Mutating a minibinder against the Bean leafroll virus major capsid protein

Target, the major capsid protein of Bean leafroll virus: MVARGKRVVVRQLQTRARRRLPVVLATAPVRPQRKRRQRGRNNKPRGGNGFARRSSQVHEFVFSKDNLNGNSKGSITFGPSLSECKPLADGILKAYHEYNITNVELAYITEASSTSSGSIAYELDPHLKNTTIQSKINKFSITKSEKKKFSRKAINGQAWHDTSEDQFRILYEGNGDAKIAGSFRVTIKVLTQNPK

Starting binder: DEELIRYIEKNAEYEIEISRENGFIKVRFKKPIDGRKFVAYFQRLSDSEVSAIVLDENDPDYPPRFYRFDLNQ

Modelled complex:
Amino acid sequence: MVARGKRVVVRQLQTRARRRLPVVLATAPVRPQRKRRQRGRNNKPRGGNGFARRSSQVHEFVFSKDNLNGNSKGSITFGPSLSECKPLADGILKAYHEYNITNVELAYITEASSTSSGSIAYELDPHLKNTTIQSKINKFSITKSEKKKFSRKAINGQAWHDTSEDQFRILYEGNGDAKIAGSFRVTIKVLTQNPK
Amino acid sequence: DEELIRYIEKNAEYEIEISRENGFIKVRFKKPIDGRKFVAYFQRLSDSEVSAIVLDENDPDYPPRFYRFDLNQ
Repeated sequence: MVARGKRVVVRQLQTRARRRLPVVLATAPVRPQRKRRQRGRNNKPRGGNGFARRSSQVHEFVFSKDNLNGNSKGSITFGPSLSECKPLADGILKAYHEYNITNVELAYITEASSTSSGSIAYELDPHLKNTTIQSKINKFSITKSEKKKFSRKAINGQAWHDTSEDQFRILYEGNGDAKIAGSFRVTIKVLTQNPK
Repeated sequence: DEELIRYIEKNAEYEIEISRENGFIKVRFKKPIDGRKFVAYFQRLSDSEVSAIVLDENDPDYPPRFYRFDLNQ
């Protein structure tokens, strides 16, 4: 925190702020959290329509994995291990016993020179078996922004998962040069149930 | 998102540090509040609606707090 760079606000609040969250958090409308209903073994997630769940259980996140080079490789693991989305991993998933990611969209946003070569391959690993890509059939061109929406079924989105366990993984590997390529932008919708 | 950042800066009651992390606006509180080191993650949901999640950076058992609010309110 660079408190000095925010001097106007910090000075105004210094002596009275110790016991309260920021005013923006204290004055924001608090949506009622419905008590999570007892659901026995309901493995089928509610269909992602959030009108009733806006008061309780449907969460949307858009996060990024930045600074990809043309030769970058790694993974994005969805669940409590999702370090790229700490509000989910360290927030929402600590508040409930079960979750279900019903939607995932992986977007590659190019920042590469038009003369860059290569592609970034990606692969869904729904069984969390691999740490490195096994098939390079699916690819983003490094010079072109593109996106892939994975089906709900393919990501294990038809079942409830324990918040201590990851749901699926996306592996990726580029075959381009070690220079700027772009970023991933990932959009997910998450259902939760059985509050702790 | 410059509008959200200005809103946070204008309304902060505590000494804060604002950064960007993985597409979120991350707010750390420079001093502990009630002995806890809180962090907040802000994200815009629409043109006017924002979500925030506040959690204890060091205590995974402390319950997170969820907020949704309108920047125009």

All structures and outcomes here are computed predictions, and none has been checked by experiment.

1. Problem: What does I16E/K30E, in the binder's first strand and a loop, do to the starting design? Solution: It is predicted to be neutral, so the start remains the working design. Neither original residue has a steady partner on the target. In a shifted pose, E16 forms a salt bridge with target R20, while E30 stays free. The cost of taking charged groups out of water may cancel the bridge's value.

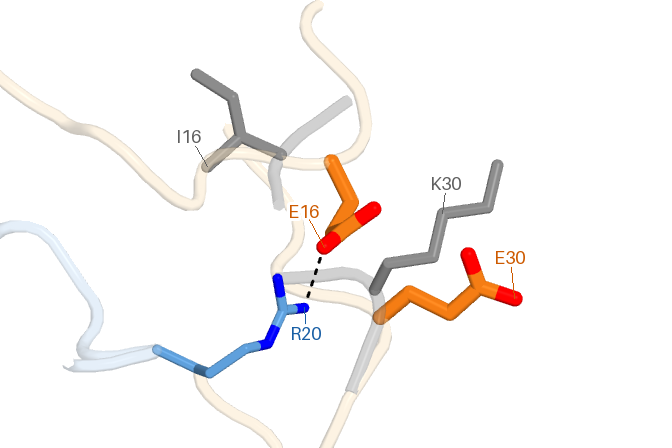
I16E/K30E near target R20, with the old binder laid onto the new pose, old side chains gray, new ones orange and target residues blue. Each close-up shows one of several predicted models, with close polar atoms joined by dashes; the description keeps to bonds found in a majority of the models.

2. Problem: How does Y14M/R68W, in a loop and the fifth strand, fare? Solution: Computed binding probably goes down, and the mutant is dropped. Both positions previously lacked stable contacts. Now M14 lies against target R20 and shares a backbone hydrogen bond with it, and W68 meets target A28, P29 and R31. These additions do not explain the likely loss.

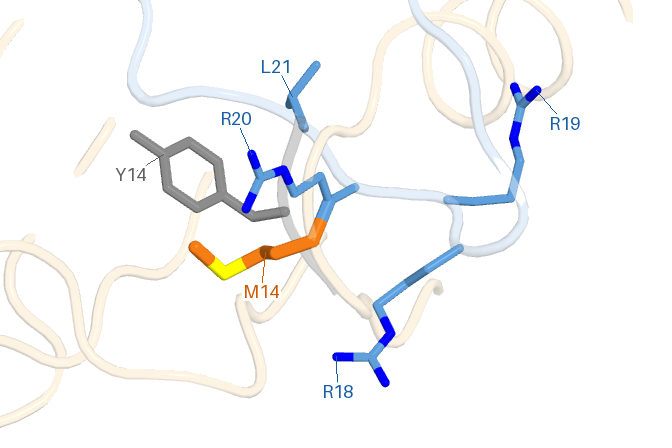
Y14M beside target R18, R19, R20 and L21.

3. Problem: I53V shortens a side chain in the fourth strand, and D70N removes a loop charge. What follows? Solution: There is a slight predicted gain, and I53V/D70N joins the working design. I53 touched target F61, P87 and I92, whereas V53 keeps only P87, and binder Q43 also leaves F61. Position 70 has no lasting contact in either form. The smaller valine may let the binder settle differently, but its effect cannot be separated from the charge change.

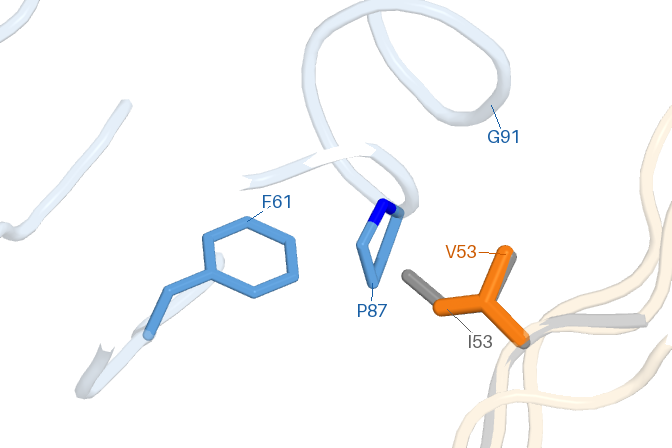
I53V with target F61, P87 and G91.

4. Problem: What happens when P64E/Q73E puts acidic residues in a loop and at the binder's C terminus? Solution: The modelled interface deteriorates, so neither is kept. P64 rested on target G91 and A95, while E64 touches G91 and K94 without forming a salt bridge. Q73 only grazed target R18 and R19, and E73 pairs its backbone with target A17. A rigid, nonpolar proline plausibly suits the small residues of the target helix better than glutamate does.

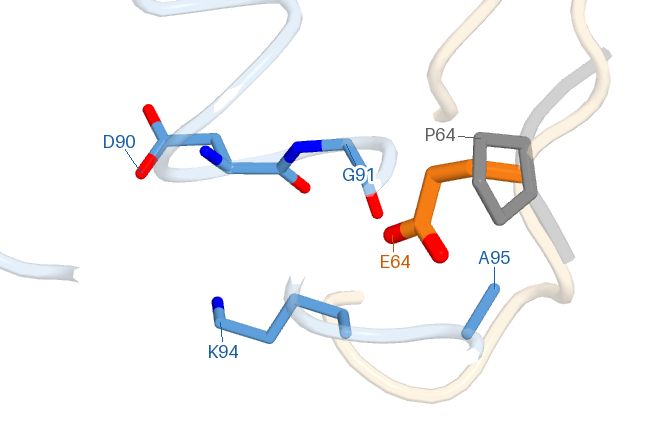
P64E facing target D90, G91, K94 and A95.

5. Problem: L55W/F66V enlarges a side chain in the fourth strand and shrinks one in the fifth. What is the effect? Solution: The mutant is predicted to bind more tightly and becomes the working design. L55 reached only target D90, but W55 spreads across K86, P87, D90 and G91. V66 retains F66's contact with target I92 and gives up A95, while binder V53 now reaches I92. The broad tryptophan ring is a likely contributor, although the smaller valine could also help the sheet settle.

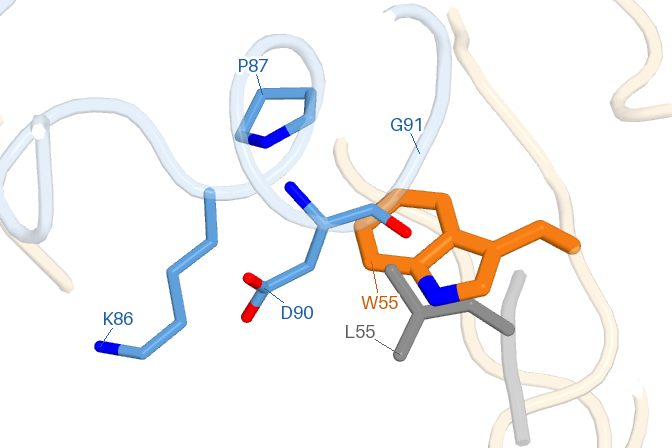
L55W with target K86, P87, D90 and G91.

6. Problem: What comes of removing opposite charges from binder loops with R36L/D61S? Solution: A slight predicted loss leaves the working design as it was. Neither old residue held the target steadily. L36 now touches target A26 and S61 hydrogen-bonds to target R31, but binder W55 slips off target K86 and binder F42 off target V23. The lost packing may outweigh the new contacts.

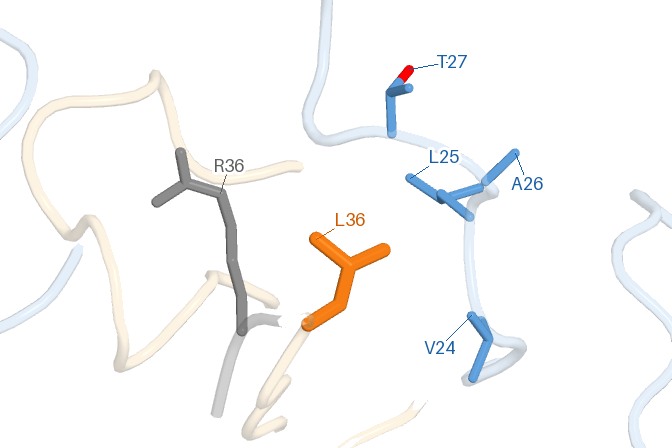
R36L near target V24, L25, A26 and T27.

7. Problem: Does Y14W/E15Q, at neighboring loop positions, alter predicted binding? Solution: It stays about level, and the mutant is not adopted. Y14 merely brushed target R19 and R20, whereas W14 lies along R19 through P22 and hydrogen-bonds to the R19 backbone. Position 15 remains unengaged, and binder F42 loses target V23. A larger footprint on this arginine-rich stretch need not bring a net benefit.

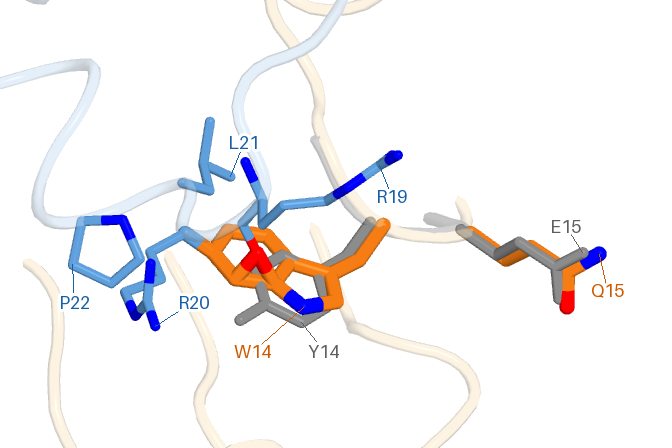
Y14W/E15Q alongside target R19, R20, L21 and P22.

8. Problem: Y14R/R36L adds an arginine to one loop and takes one from another. How does the design respond? Solution: Computed binding goes down, and the pair is discarded. The binder adopts a different pose, in which position 14 leaves the vicinity of target R19 and R20 for backbone hydrogen bonds with K6 and R7, and the formerly free position 36 meets target K44. R14 sits near the like charge of target R7, which may be costly in this pose. L36 is also suspect, having appeared in mutant 6.

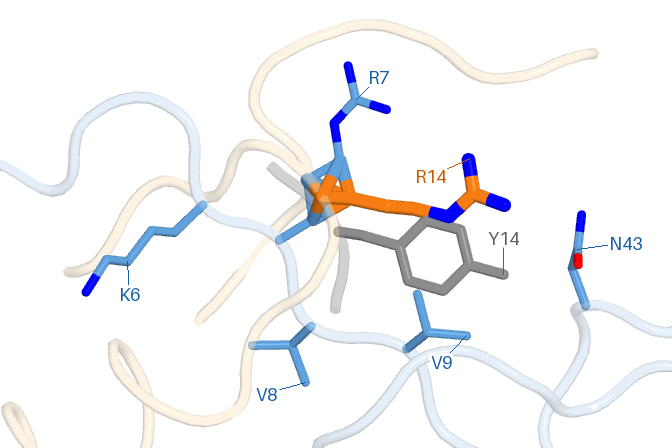
Y14R with target K6, R7, V8, V9 and N43.

9. Problem: What is expected from E13Q/Y41D, in a loop and the third strand? Solution: The predicted loss is large, and the working design stands. E13 had a salt bridge to target R20, while Q13 lies against target V8, L25 and A26. Y41 covered target K86 and P87, but D41 touches only P87 and makes no salt bridge with the lysine. This patch seems to prefer an aromatic face to a short charged group, though Y41D is not tested alone.

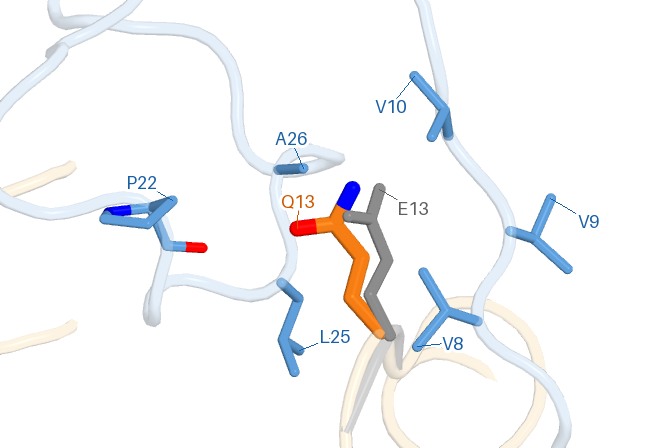
E13Q among target V8, V9, V10, P22, L25 and A26.

10. Problem: What if the same loop mutation accompanies a fourth-strand methionine, as E13Q/W55M? Solution: This mutant is predicted to bind more weakly and is set aside. Q13 again gives up the bridge to target R20, this time hydrogen-bonding to target V10 and T15 amid nonpolar contacts. M55 keeps target P87, D90 and G91 but loses K86, and binder V53 loses target I92. A narrow, flexible methionine may be a poor substitute for the flat ring.

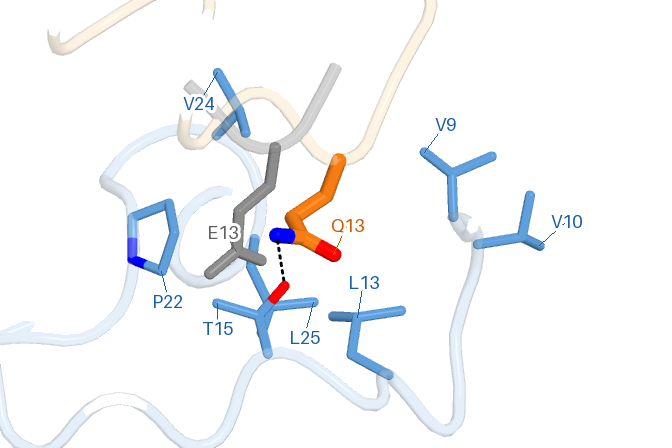
E13Q with target V10, L13, T15, P22, V24 and L25.

11. Problem: A12Q/E21R lengthens a loop residue and reverses a charge in the first strand. What results? Solution: The pair is predicted to be neutral and is not carried forward. E21's salt bridge with target K86 disappears, and R21 finds no regular partner. Q12 touches target L21, where alanine had no steady contact. Either the bridge contributes little or new contacts around the loop make up for it.

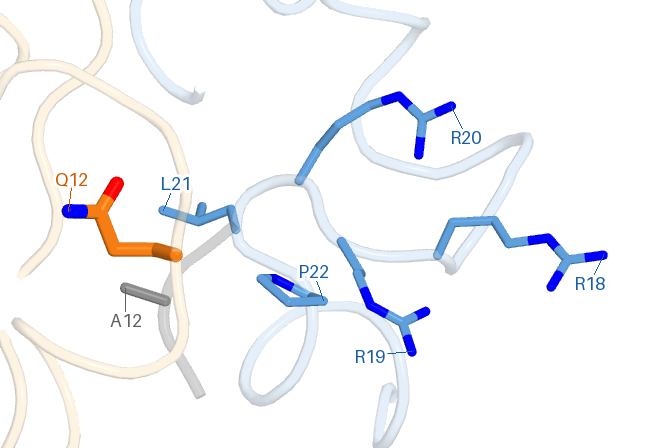
A12Q beside target R18 through P22.

12. Problem: How do the loop mutations E13R/Y14R/S46P act together? Solution: The modelled interface improves slightly, and all three enter the working design. R13 loses the glutamate's contacts with target R19 and R20, and position 14 swaps a faint touch on those arginines for one on target A26. P46 rests on target V62, which serine did not engage, and binder F42 moves from target V23 to L25. Proline may help by adding nonpolar contact and stiffening its loop, but the credit cannot be assigned to one mutation.

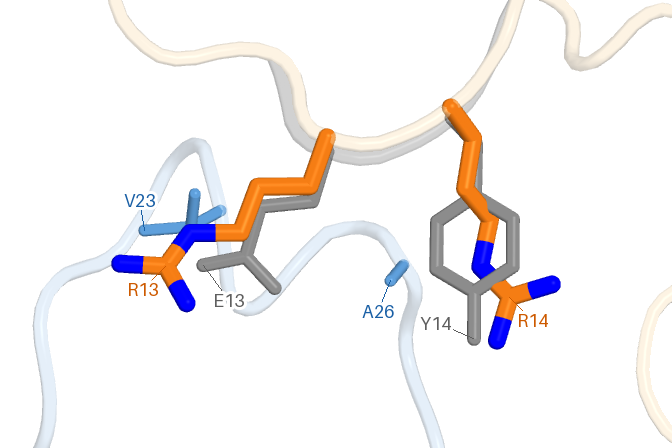
E13R/Y14R with target V23 and A26.

13. Problem: What do phenylalanines in the third strand and the following loop, A40F/P46F, do? Solution: They are predicted to be deleterious together and are not retained. In a different pose, F40 sits against target L25, which alanine only skimmed, but F46 loses proline's contact with target V62 and gains none. The loop may need proline's compact, constrained shape more than extra hydrophobic bulk.

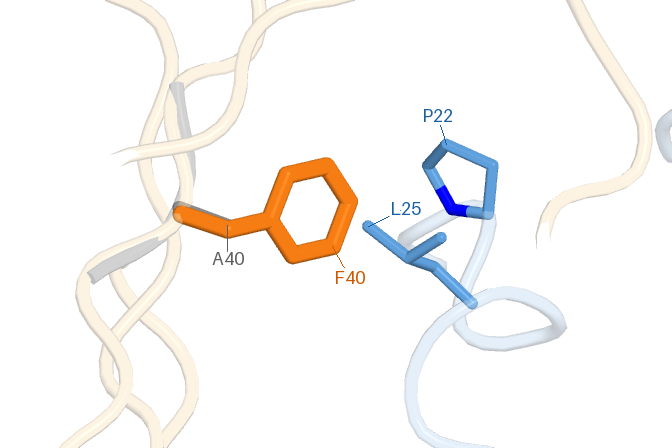
A40F near target P22 and L25.

14. Problem: What is the outcome of K26V/F38L, in the second and third strands? Solution: Computed binding falls sharply, and the mutant is rejected. Neither K26 nor F38 consistently touches the target in the working design, and the mutant cannot be placed reliably, so contacts offer no explanation. One or both residues may support the binder's own fold.

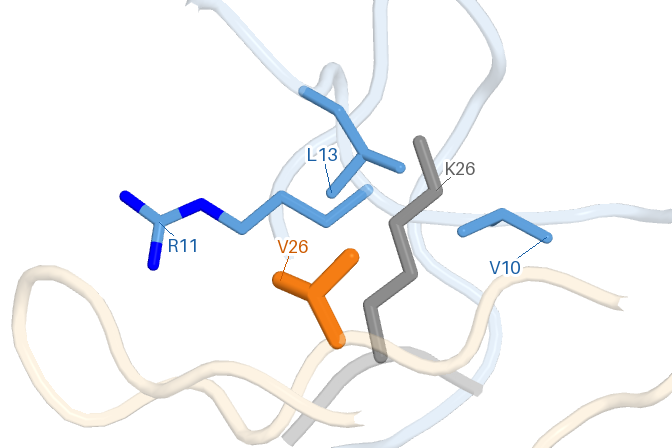
K26V with target V10, R11 and L13.

15. Problem: Y7M/G23Y changes the first helix and gives a loop glycine an aromatic side chain. How does it compare? Solution: The result is a predicted loss, so the working design is unchanged. M7 reaches target L21, where Y7 had no steady partner. G23 lay lightly against target V62 and S64, and Y23 now contacts V62, F63, S64 and R185. However, binder N22 loses its backbone pairing with target S64 and its contact with E84, and binder F24 loses target F63. The tyrosine appears to displace its neighbors from the target strand.

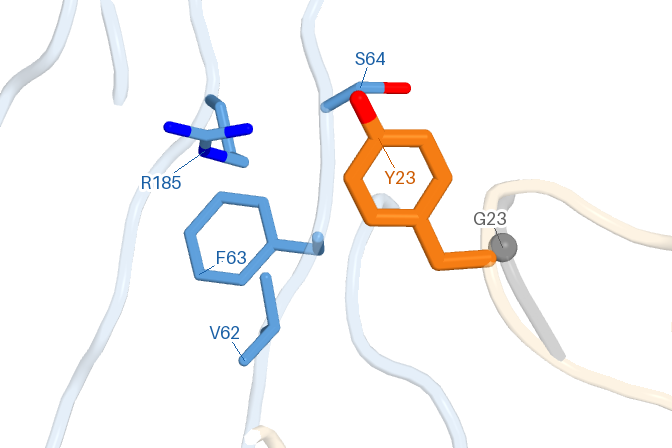
G23Y against target V62, F63, S64 and R185.

16. Problem: What does W55F/P63K do, with a smaller ring in the fourth strand and a lysine in a loop? Solution: The modelled interface deteriorates, and neither mutation is kept. F55 holds target K86, D90 and G91 but misses P87. Unlike the unengaged proline, K63 hydrogen-bonds to the backbone of target K196, yet it also approaches the like charge of target K35. Binder P46 and V53 lose target V62 and F61, respectively. Reduced packing and repulsion could both contribute.

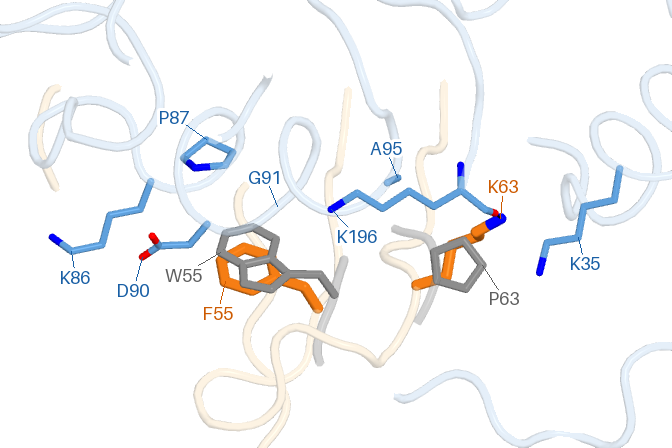
W55F/P63K with target K35, K86, P87, D90, G91 and K196.

The best design carries E13R/Y14R/S46P/I53V/L55W/F66V/D70N, from mutants 3, 5 and 12. It is predicted to bind far more tightly than the start, and its interface is modelled with confidence.

Final binder: DEELIRYIEKNARREIEISRENGFIKVRFKKPIDGRKFVAYFQRLPDSEVSAVVWDENDPDYPPRVYRFNLNQ

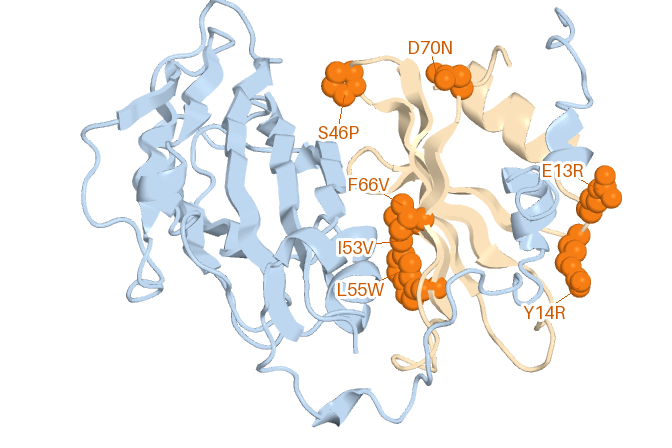
The whole final complex, with the target pale blue, the binder pale orange and side chains that differ from the start as orange spheres.

The predictions favor a binder whose sheet covers the target's helical patch from K86 to A95 and its strand from E60 to S64. On the helical patch, they favor broad aromatics: binder Y41 over target K86 and P87, and binder W55 spanning those residues plus D90 and G91. Leucine, methionine and phenylalanine at 55 each cover less and belong to designs with weaker predicted binding, although another mutation always accompanies the comparison. Binder F24 and the smaller V53 bridge target F61 and P87, and the compact binder P64 fits against target G91, I92 and A95.

Along the target strand, the favored arrangement has binder N22 and Q43 hydrogen-bonding to the backbones of target S64 and V62, with glycine at binder position 23 and binder L45 and P46 resting on target E60 and V62. Further hydrophobic contact comes from binder F42 and V54 on target L25, and binder Y67 on target L21. The salt bridge from binder E21 to target K86 appears replaceable.

With the caution that mutations were never tried singly, the predictions argue against acidic residues at binder positions 41 and 64, bulky rings at 23 and 46, leucine at 36, lysine at 63, and replacing K26 and F38 together. They give little reward for extra contacts with the target's arginine-rich N-terminal region, where the partners change from one pose to the next.